# Design review: a nanobody against tetracenomycin polyketide synthesis protein TcmI

Target, TcmI from Streptomyces: MMNMRSMVTVSKMDHNSIPEVSKLFTEFDSTEIPNLIGLCRRQLFVHDDVQIHLYDFAEQADQSALAKVKGDPRMARLSMDLKPFVAPYDPETWNSPADSAAFCFYDWQDEPIENAGRTDTTVTVTRMDQASIPAVTSIFRESDSTESPRSMGTRRRQLFAYRDLCIHIQDHDGSDGADIAQKAASDIWFGKVVRDLPELADQKPTTDGHASRFYGWVAP

Starting nanobody, numbered sequentially along the chain: QVQLQESGGGLVQAGGSLRLSCTTSGRLPDNIVLSWFRQAPGEEREFVGAISRSSDLTDYADSVKGRFTISRDNAKNTFYLQMNSLKTEDTAVYYCAAVPVGIPFPGFSLVYWGQGTQVTVSS

Computed backbone of the complex, before any changes:
């Protein structure tokens, strides 16, 4: 049984780039590098022109993961090969690779997730003023202290902030129930947030914010 | 802050050899990979090869594997591209680059480029 530490990056990507980006990561993830840095799972999602890149590391993986890959030329090659397809989300405020990283402001888990590679992940992207983070956090903390997440099949909920976006990530038991879980997660989001934070009331329900997974990799 | 300057380009006959040098200035962070790229007229810039700053790990494009070798001399802050068995299709402007690597890895980075040096391979 293993807890995972997640990282999220946000970028811009044309939907037509999915085949080439998927190919590049397939080739890279066939090397030993993901295992050397303790990566358990990689997932790529797209909604409109926004790419969400979810990294799941083993909790015991230390912050020296960068040291294990520093100087590996295959990292530089991947970075350069991706350059025609992936761009900063907001070029005017981007000054370094760290500026693509989203900030995790809420992380809830019912029980440690067994076989992390077998959970289904759903991602919803909505607009959010970061001043709303404390209120959104309180709403989900209250809801997740009840039976609500279990009744919806949710095992983990993470909320990330990036610029004007909130990225809502859920892991749940079940392989083919992702559409149901994602709809339920969106309904909880809108039901709780819209009701209690009227300034967010113009956000659209469910499918307008759903991101489609186009690439997945799980450590052997 | 990191600055790069190529030297050693020129005209060479097919089958010949040429060595390019790239001198770096400024302190190189541990997360930088030293790389060579090239650009032929009317073509996009393409990867040639790369070497780790701190180890002997290398990577090469298939088109140059076995013919080109990258090495470095840390005492001189210089790295090299040894080009052997040159072909006319190797004609291009060659650029050295310092490419940051790391996590998160968004698929783009702030690459430090040299100014380029012309290599022309005549038949």
């Amino acid at each position: 049984m293993m807890n995972m530490r997640s990282m999220v990056t946000v970028s811009k990507m044309d939907h037509n780039s999915i085949p080439e980006v998927s190919k590049l990561f397939t080739e890279f993830d066939s090397t030993e590098i993901p295992n050397l840095i303790g990566l358990c799972r990689r997932q790529l999602f797209v909604h409109d022109d926004v790419q969400i890149h979810l990294y799941d590391f083993a909790e015991q993986a230390d912050q020296s993961a960068l040291a294990k890959v520093k100087g590996d030329p295959r990292m530089a090659r991947l970075s350069m090969d991706l350059k025609p397809f992936v761009a900063p989300y907001d070029p005017e405020t981007w000054n370094s690779p760290a500026d693509s990283a989203a900030f995790c402001f809420y992380d809830w888990q019912d029980e440690p997730i067994e076989n992390a590679g077998r959970t289904d992940t759903t991602v919803t992207v909505t607009r959010m003023d970061q001043a709303s983070i404390p209120a959104v956090t309180s709403i989900f903390r209250e809801s997740d202290s009840t039976e609500s997440p279990r009744s919806m099949g949710t095992r983990r909920r993470q909320l990330f902030a990036y610029r004007d976006l909130c990225i809502h990530i859920q892991d749940h038991d079940g392989s083919d129930g992702a559409d149901i879980a994602q709809k339920a997660a969106s309904d909880i989001w809108f039901g709780k947030v819209v009701r209690d934070l009227p300034e967010l009331a113009d956000q659209k329900p469910t499918t307008d914010g759903h991101a489609s997974r186009f690439y997945g990799w799980v450590a052997p | 802050q990191v600055q790069l300057q190529e030297s050693g380009g020129g005209l060479v006959q097919a089958g010949g050899s040429l060595r390019l040098s790239c001198t770096t200035s400024g302190r190189l962070p541990d997360n930088i990979v030293l790389s060579w790229f090239r650009q032929a007229p009317g073509e996009e810039r393409e990867f040639v090869g790369a070497i780790s700053r701190s180890s002997d790990l290398t990577d090469y494009a298939d088109s140059v594997k076995g013919r080109f070798t990258i090495s470095r001399d840390n005492a001189k802050n210089t790295f090299y591209l040894q080009m052997n068995s040159l072909k006319t299709e190797d004609t291009a402007v060659y650029y050295c680059a310092a490419v940051p690597v790391g996590i998160p890895f968004p698929g783009f980075s702030l690459v430090y480029w040299g100014q380029g040096t012309q290599v022309t391979v005549s038949s």

All structures and outcomes described here were predicted by computation, and none was checked by experiment.

## Step 1: V33→N/L57→K/P106→Q

These edits spanned the binder's three loops. V33 in CDR1 had rested on target G71, P73 and A76, L57 in CDR2 on target P73, and P106 in CDR3 on target P97 and S100.

Predicted binding strength for the variant was lower than for the starting design, which remained the template for further edits. The variant had no reliable placement on the target. Polar side chains may have suited the nonpolar surface around target P73 poorly, or CDR3 may have needed its proline, but the effects could not be separated.

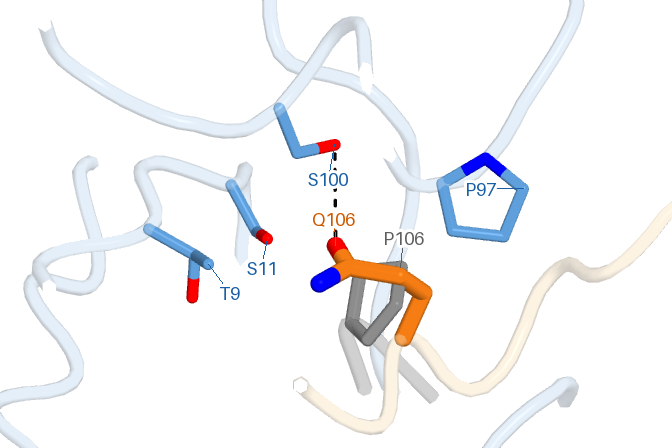
Binder P106→Q near target T9, S11, P97 and S100, with the old side chain gray, the new one orange and target residues blue. Here and below, any dashes link polar atoms that lie close in one sampled model; the description keeps to bonds found in a majority of the models.

## Step 2: D30→S

Binder D30, in CDR1, had only grazed target K70. Serine removed its negative charge.

The computed outcome was no real change in binding, and the template was kept. Binder S30 made no lasting contact, and binder F105 lost its packing against target S79. The aspartate had probably contributed little, despite the opposite charge nearby.

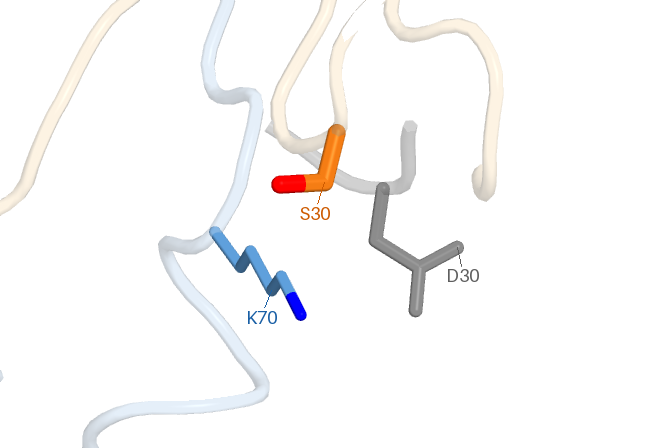
Binder D30→S beside target K70.

## Step 3: A50→P/G102→R/F108→L

Binder A50 in CDR2 had brushed target P73, and G102 in CDR3 had brushed target M75. Binder F108, also in CDR3, had nestled against target V86, A87, P88 and W94.

Modeled together, these edits appeared to impair binding, and they were dropped. No dependable bound structure emerged. Proline could have distorted the start of CDR2, arginine could have crowded the space around the glycine, and leucine could have filled the aromatic ring's site less well.

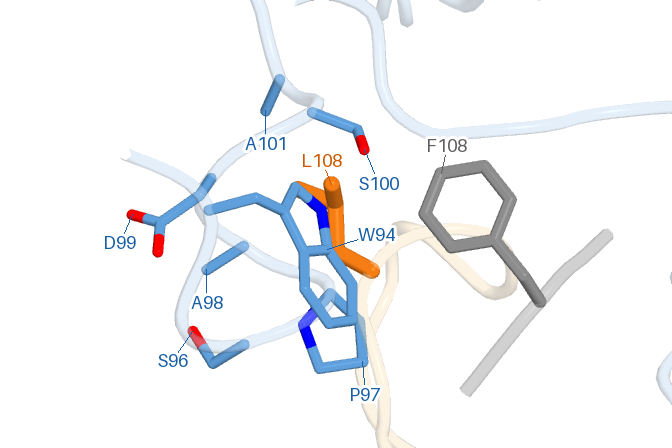
Binder F108→L, overlaid on the template's pose, near target W94, S96, P97 and S100.

## Step 4: S52→E

Binder S52, in CDR2, had formed a hydrogen bond with the backbone of target G71.

S52→E was predicted to impair binding and was not kept. The variant's position on the target was uncertain. A short hydroxyl can donate a hydrogen bond to a backbone carbonyl at close range, whereas charged glutamate cannot, and it was probably also too long for the space.

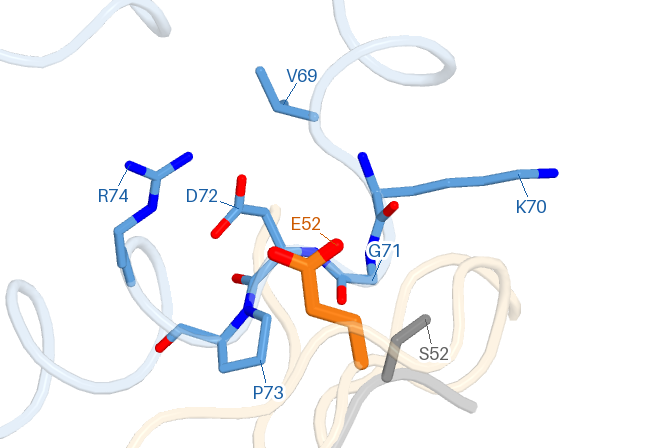
Binder S52→E, overlaid on the template's pose, beside target V69 through R74.

## Step 5: I103→M

Binder I103, in CDR3, had lain against target I37 and F57. Methionine offered a longer, unbranched side chain that was still nonpolar.

Predicted binding strength seemed level with the template, so isoleucine stayed. Binder M103 touched target L66 and M75 instead, and binder F105 lost contact with target S79. One set of hydrophobic contacts had apparently been traded for another of similar worth.

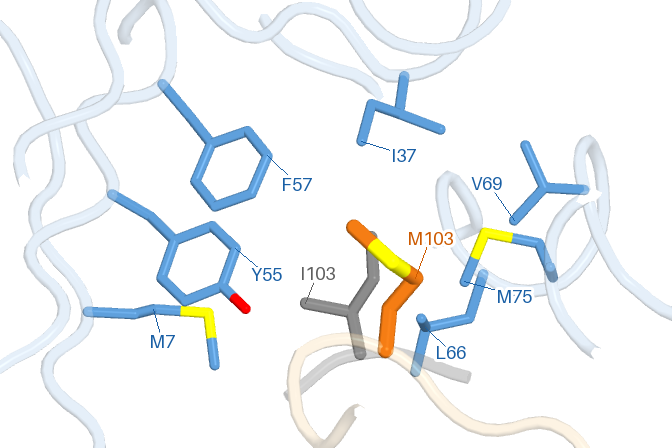
Binder I103→M among target I37, F57, L66, V69 and M75.

## Step 6: D30→R/I51→L/F105→Y

Binder D30 and CDR2 residue I51 had made only glancing contact with target K70 and P73, respectively. Binder F105, in CDR3, had pressed against target M75, L78 and S79, with a hydrogen bond from its backbone to target Y55.

The predicted outcome was a loss of binding, and the template stood. The variant could not be placed with confidence. Since serine had been tolerated at binder position 30, losing the aspartate was an unlikely cause. A tyrosine hydroxyl in largely nonpolar surroundings was a plausible one, though the new arginine or leucine could also have been responsible.

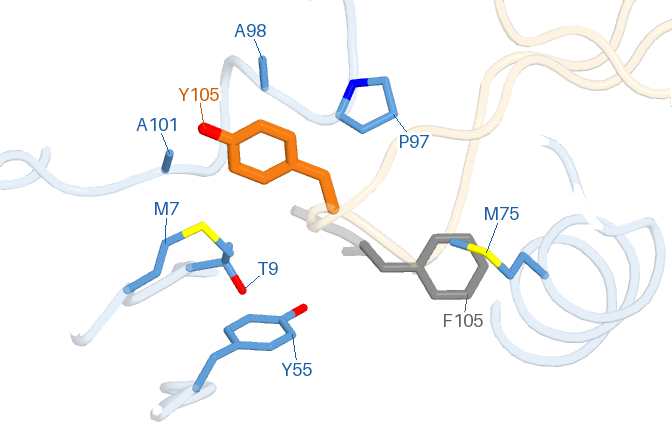
Binder F105→Y near target M7, T9, Y55, M75 and P97.

## Step 7: D30→F/V33→Y/D59→E

Aromatic rings replaced binder D30, at the fringe of target K70, and V33, which had sat on target G71, P73 and A76. Binder D59 in CDR2, which had formed a salt bridge with target R77, was lengthened by one carbon.

In the model, this combination appeared to weaken binding, and it was set aside. It gave no trustworthy pose. Tyrosine may have been too large for the valine's site, or glutamate may have misaligned the salt bridge, but no edit was isolated.

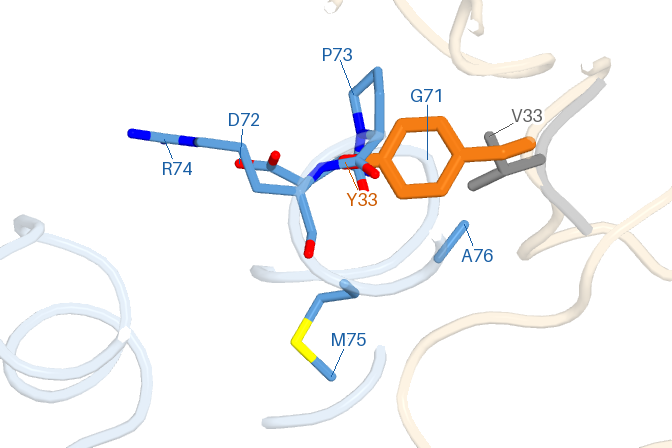
Binder V33→Y, overlaid on the template's pose, beside target G71 through A76.

## Step 8: D59→Y

This edit replaced binder D59, the salt-bridge partner of target R77, with a neutral aromatic residue.

D59→Y appeared to impair predicted binding and was not carried forward. No well-defined complex was obtained. The likely cost was the lost charge pairing with target R77, perhaps compounded by the bulk of the ring.

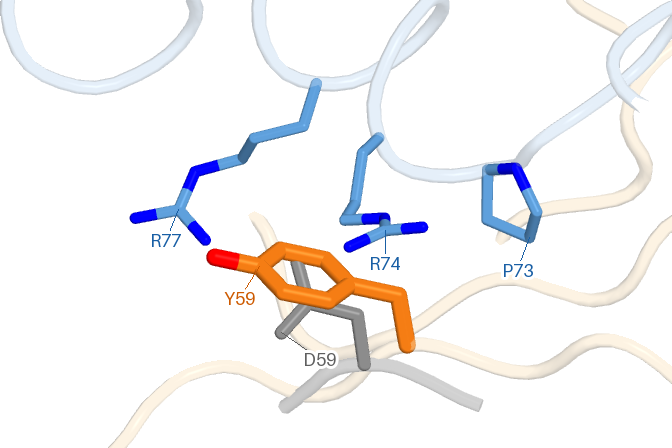
Binder D59→Y beside target P73, R74 and R77.

## Step 9: P104→F

Binder P104, in CDR3, had touched M7 and T9 on a strand of the target. Phenylalanine brought a larger side chain and a less constrained backbone.

Predicted binding strength was far higher than for the template, and this variant became the new template. Binder F104 kept the contacts with target M7 and T9 and added Y55, while neighboring binder F105 gained target F25 and F28. The ring probably filled hydrophobic space that proline had left open, and the freer backbone may have helped the loop settle.

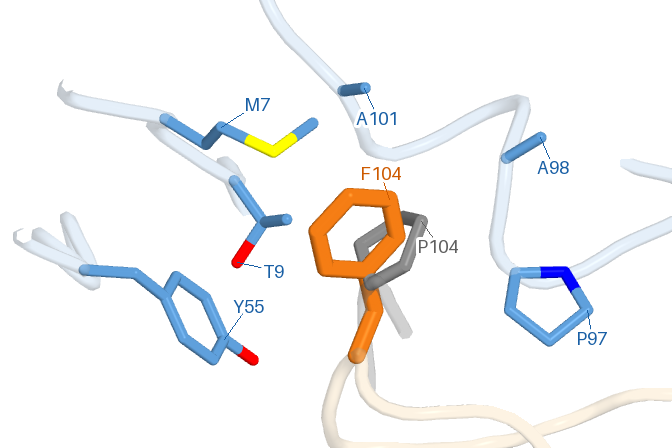
Binder P104→F near target M7, T9, Y55 and P97.

## Step 10: N31→F/S52→F/S109→T

In the new template, binder N31 in CDR1 had skimmed target L66, and binder S52 had made its hydrogen bond to the backbone of target K70. Binder S109, in CDR3, had leaned on target P97.

The computed outcome was a large loss of binding, and the edits were discarded. The variant found no convincing position on the target. The earlier glutamate result made binder position 52 a suspect, although this step could not apportion the loss.

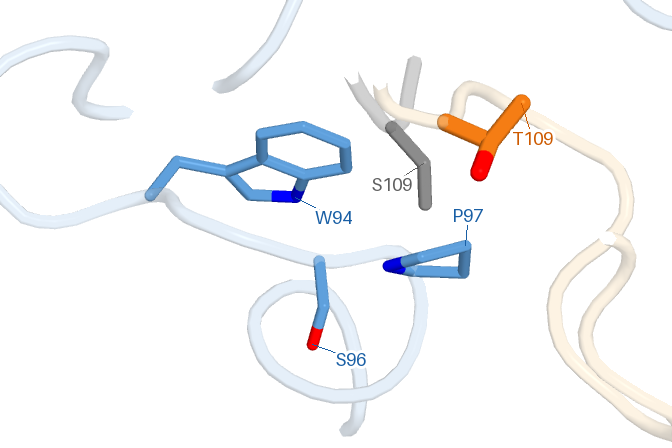
Binder S109→T, overlaid on the template's pose, near target W94, S96 and P97.

## Step 11: S52→F

Here the only change was at binder S52, whose hydrogen bond had reached the backbone of target K70.

Modeled alone, S52→F appeared to impair binding severely, and the template was retained. Again there was no reliable pose. This edit was enough to account for a loss like that in step 10, leaving the other edits there unjudged. With both glutamate and phenylalanine disfavored, the position seemed to need serine's small size, its hydroxyl, or both.

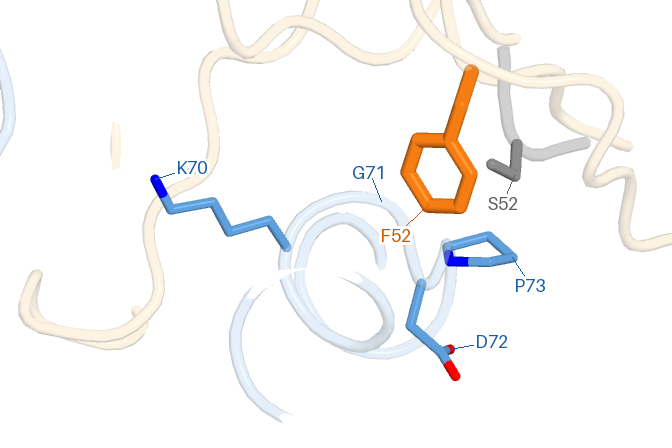
Binder S52→F beside target K70, G71, D72 and P73.

## Step 12: S55→N

Binder S55, in CDR2, had been in marginal contact with target K70. Asparagine was somewhat larger but still polar.

S55→N was predicted to reduce binding, so serine stayed. Binder N55 had no persistent contact with the target. So small a change in contacts did not explain the result.

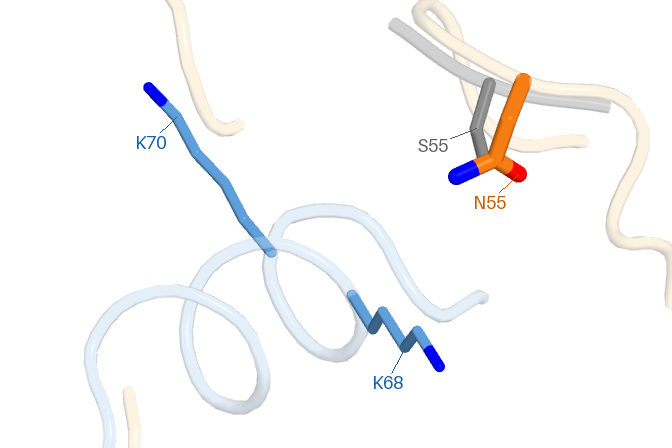
Binder S55→N near target K68 and K70.

## Step 13: I103→L

In this template, binder I103 had packed against target I37, F57 and L66. Leucine kept the size but moved the branch point.

Computed binding strength was lower than for the template, and the edit was dropped. Binder L103 retained only target L66. Binder F108 lost target A87 and P88 but gained S79, while binder A50 picked up target P73 and binder S109 picked up target W94.

Methionine had also given up target I37 and F57, without apparent cost on the earlier template, so that loss alone was an incomplete explanation. Leucine gained no replacement contact of its own, and its shape may have shifted the rest of CDR3 unfavorably.

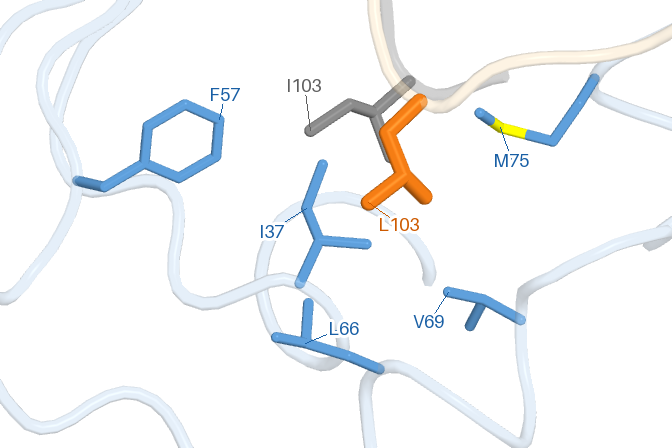
Binder I103→L among target I37, F57, L66, V69 and M75.

## Step 14: V99→I/P100→K/S109→P

All three edits lay in the binder's CDR3. V99 had rested on target A76 and M80, P100 had made no consistent contact, and S109 had touched target P97.

The predicted outcome was a large gain in binding, and the variant became the template. Binder I99 kept target A76 and M80, K100 still had no stable partner, and P109 now lay against target S79, M80 and K83. Binder I103 gained target V69 and K70 while losing F57, the backbone of binder F104 gained a hydrogen bond to target Y55, and binder F105 lost target F25 and F28.

Removing one proline and adding another may have reshaped the loop to fit the target's helix, and isoleucine may have packed more fully than valine. The gain could be credited only to the set.

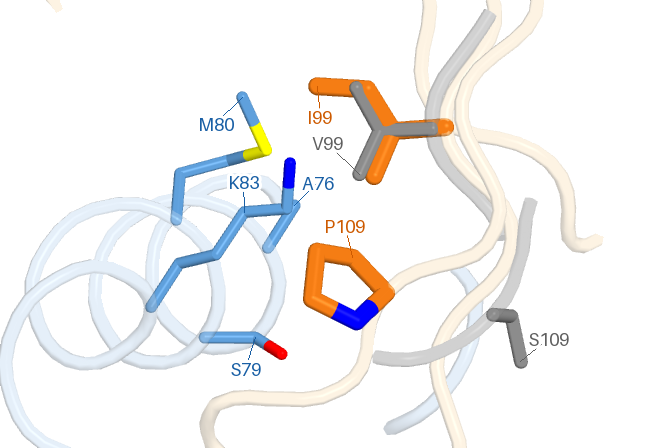
Binder S109→P and V99→I, with the two binders superimposed, beside target A76, S79, M80 and K83.

## The resulting design

The best design carried V99→I/P100→K/P104→F/S109→P. It was predicted to bind far better than the starting nanobody, with a confidently modeled interface.

Final sequence: QVQLQESGGGLVQAGGSLRLSCTTSGRLPDNIVLSWFRQAPGEEREFVGAISRSSDLTDYADSVKGRFTISRDNAKNTFYLQMNSLKTEDTAVYYCAAIKVGIFFPGFPLVYWGQGTQVTVSS

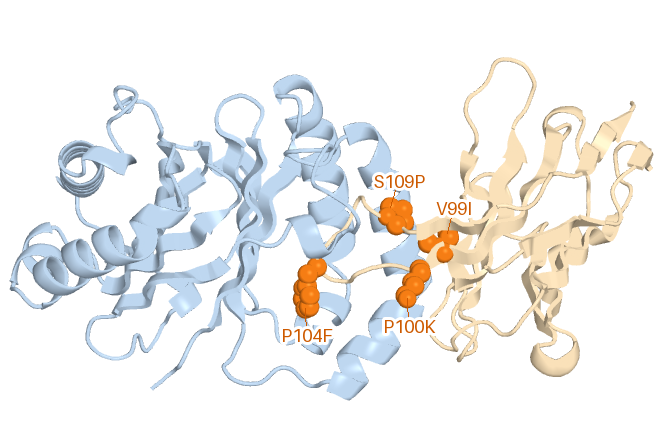
The whole final complex, with the target pale blue, the binder pale orange and the side chains that differ from the start as orange spheres.

## What the predictions favored against TcmI

The predictions favored a hydrophobic CDR3 rich in aromatic rings. The clearest single gain came from phenylalanine at binder position 104, which ended up against target M7, Y55 and F57. Binder I103 met target I37, L66, V69 and K70; methionine was tolerated there on the starting design, whereas leucine was later disfavored. Binder F105 finished against target M7, T9, P97, A98 and A101, binder P106 against target F25, L78 and L82, and binder F108 in a site including target V86, P88 and W94. Those three were edited only in combinations, so the case for keeping them rested mainly on their contacts.

Around target A76 and M80, the models favored nonpolar cover, supplied by binder I99, V101, P109 and V111 and framework residues F37 and W113. The backbone of binder G107 added hydrogen bonding to target S79. Binder I99, K100 and P109 were supported as a group and would best be kept together.

At the start of that target helix, binder V33 and L57 offered aliphatic packing on target P73. Beside them, the predictions favored a small hydroxyl at binder position 52 for the target backbone at G71, and aspartate at position 59 for target R77, which binder F47 and the Y60 backbone also engaged. The edits to avoid were large side chains at binder position 52, tyrosine in place of the charge at 59, leucine at 103 and, for reasons the contacts left open, asparagine at 55.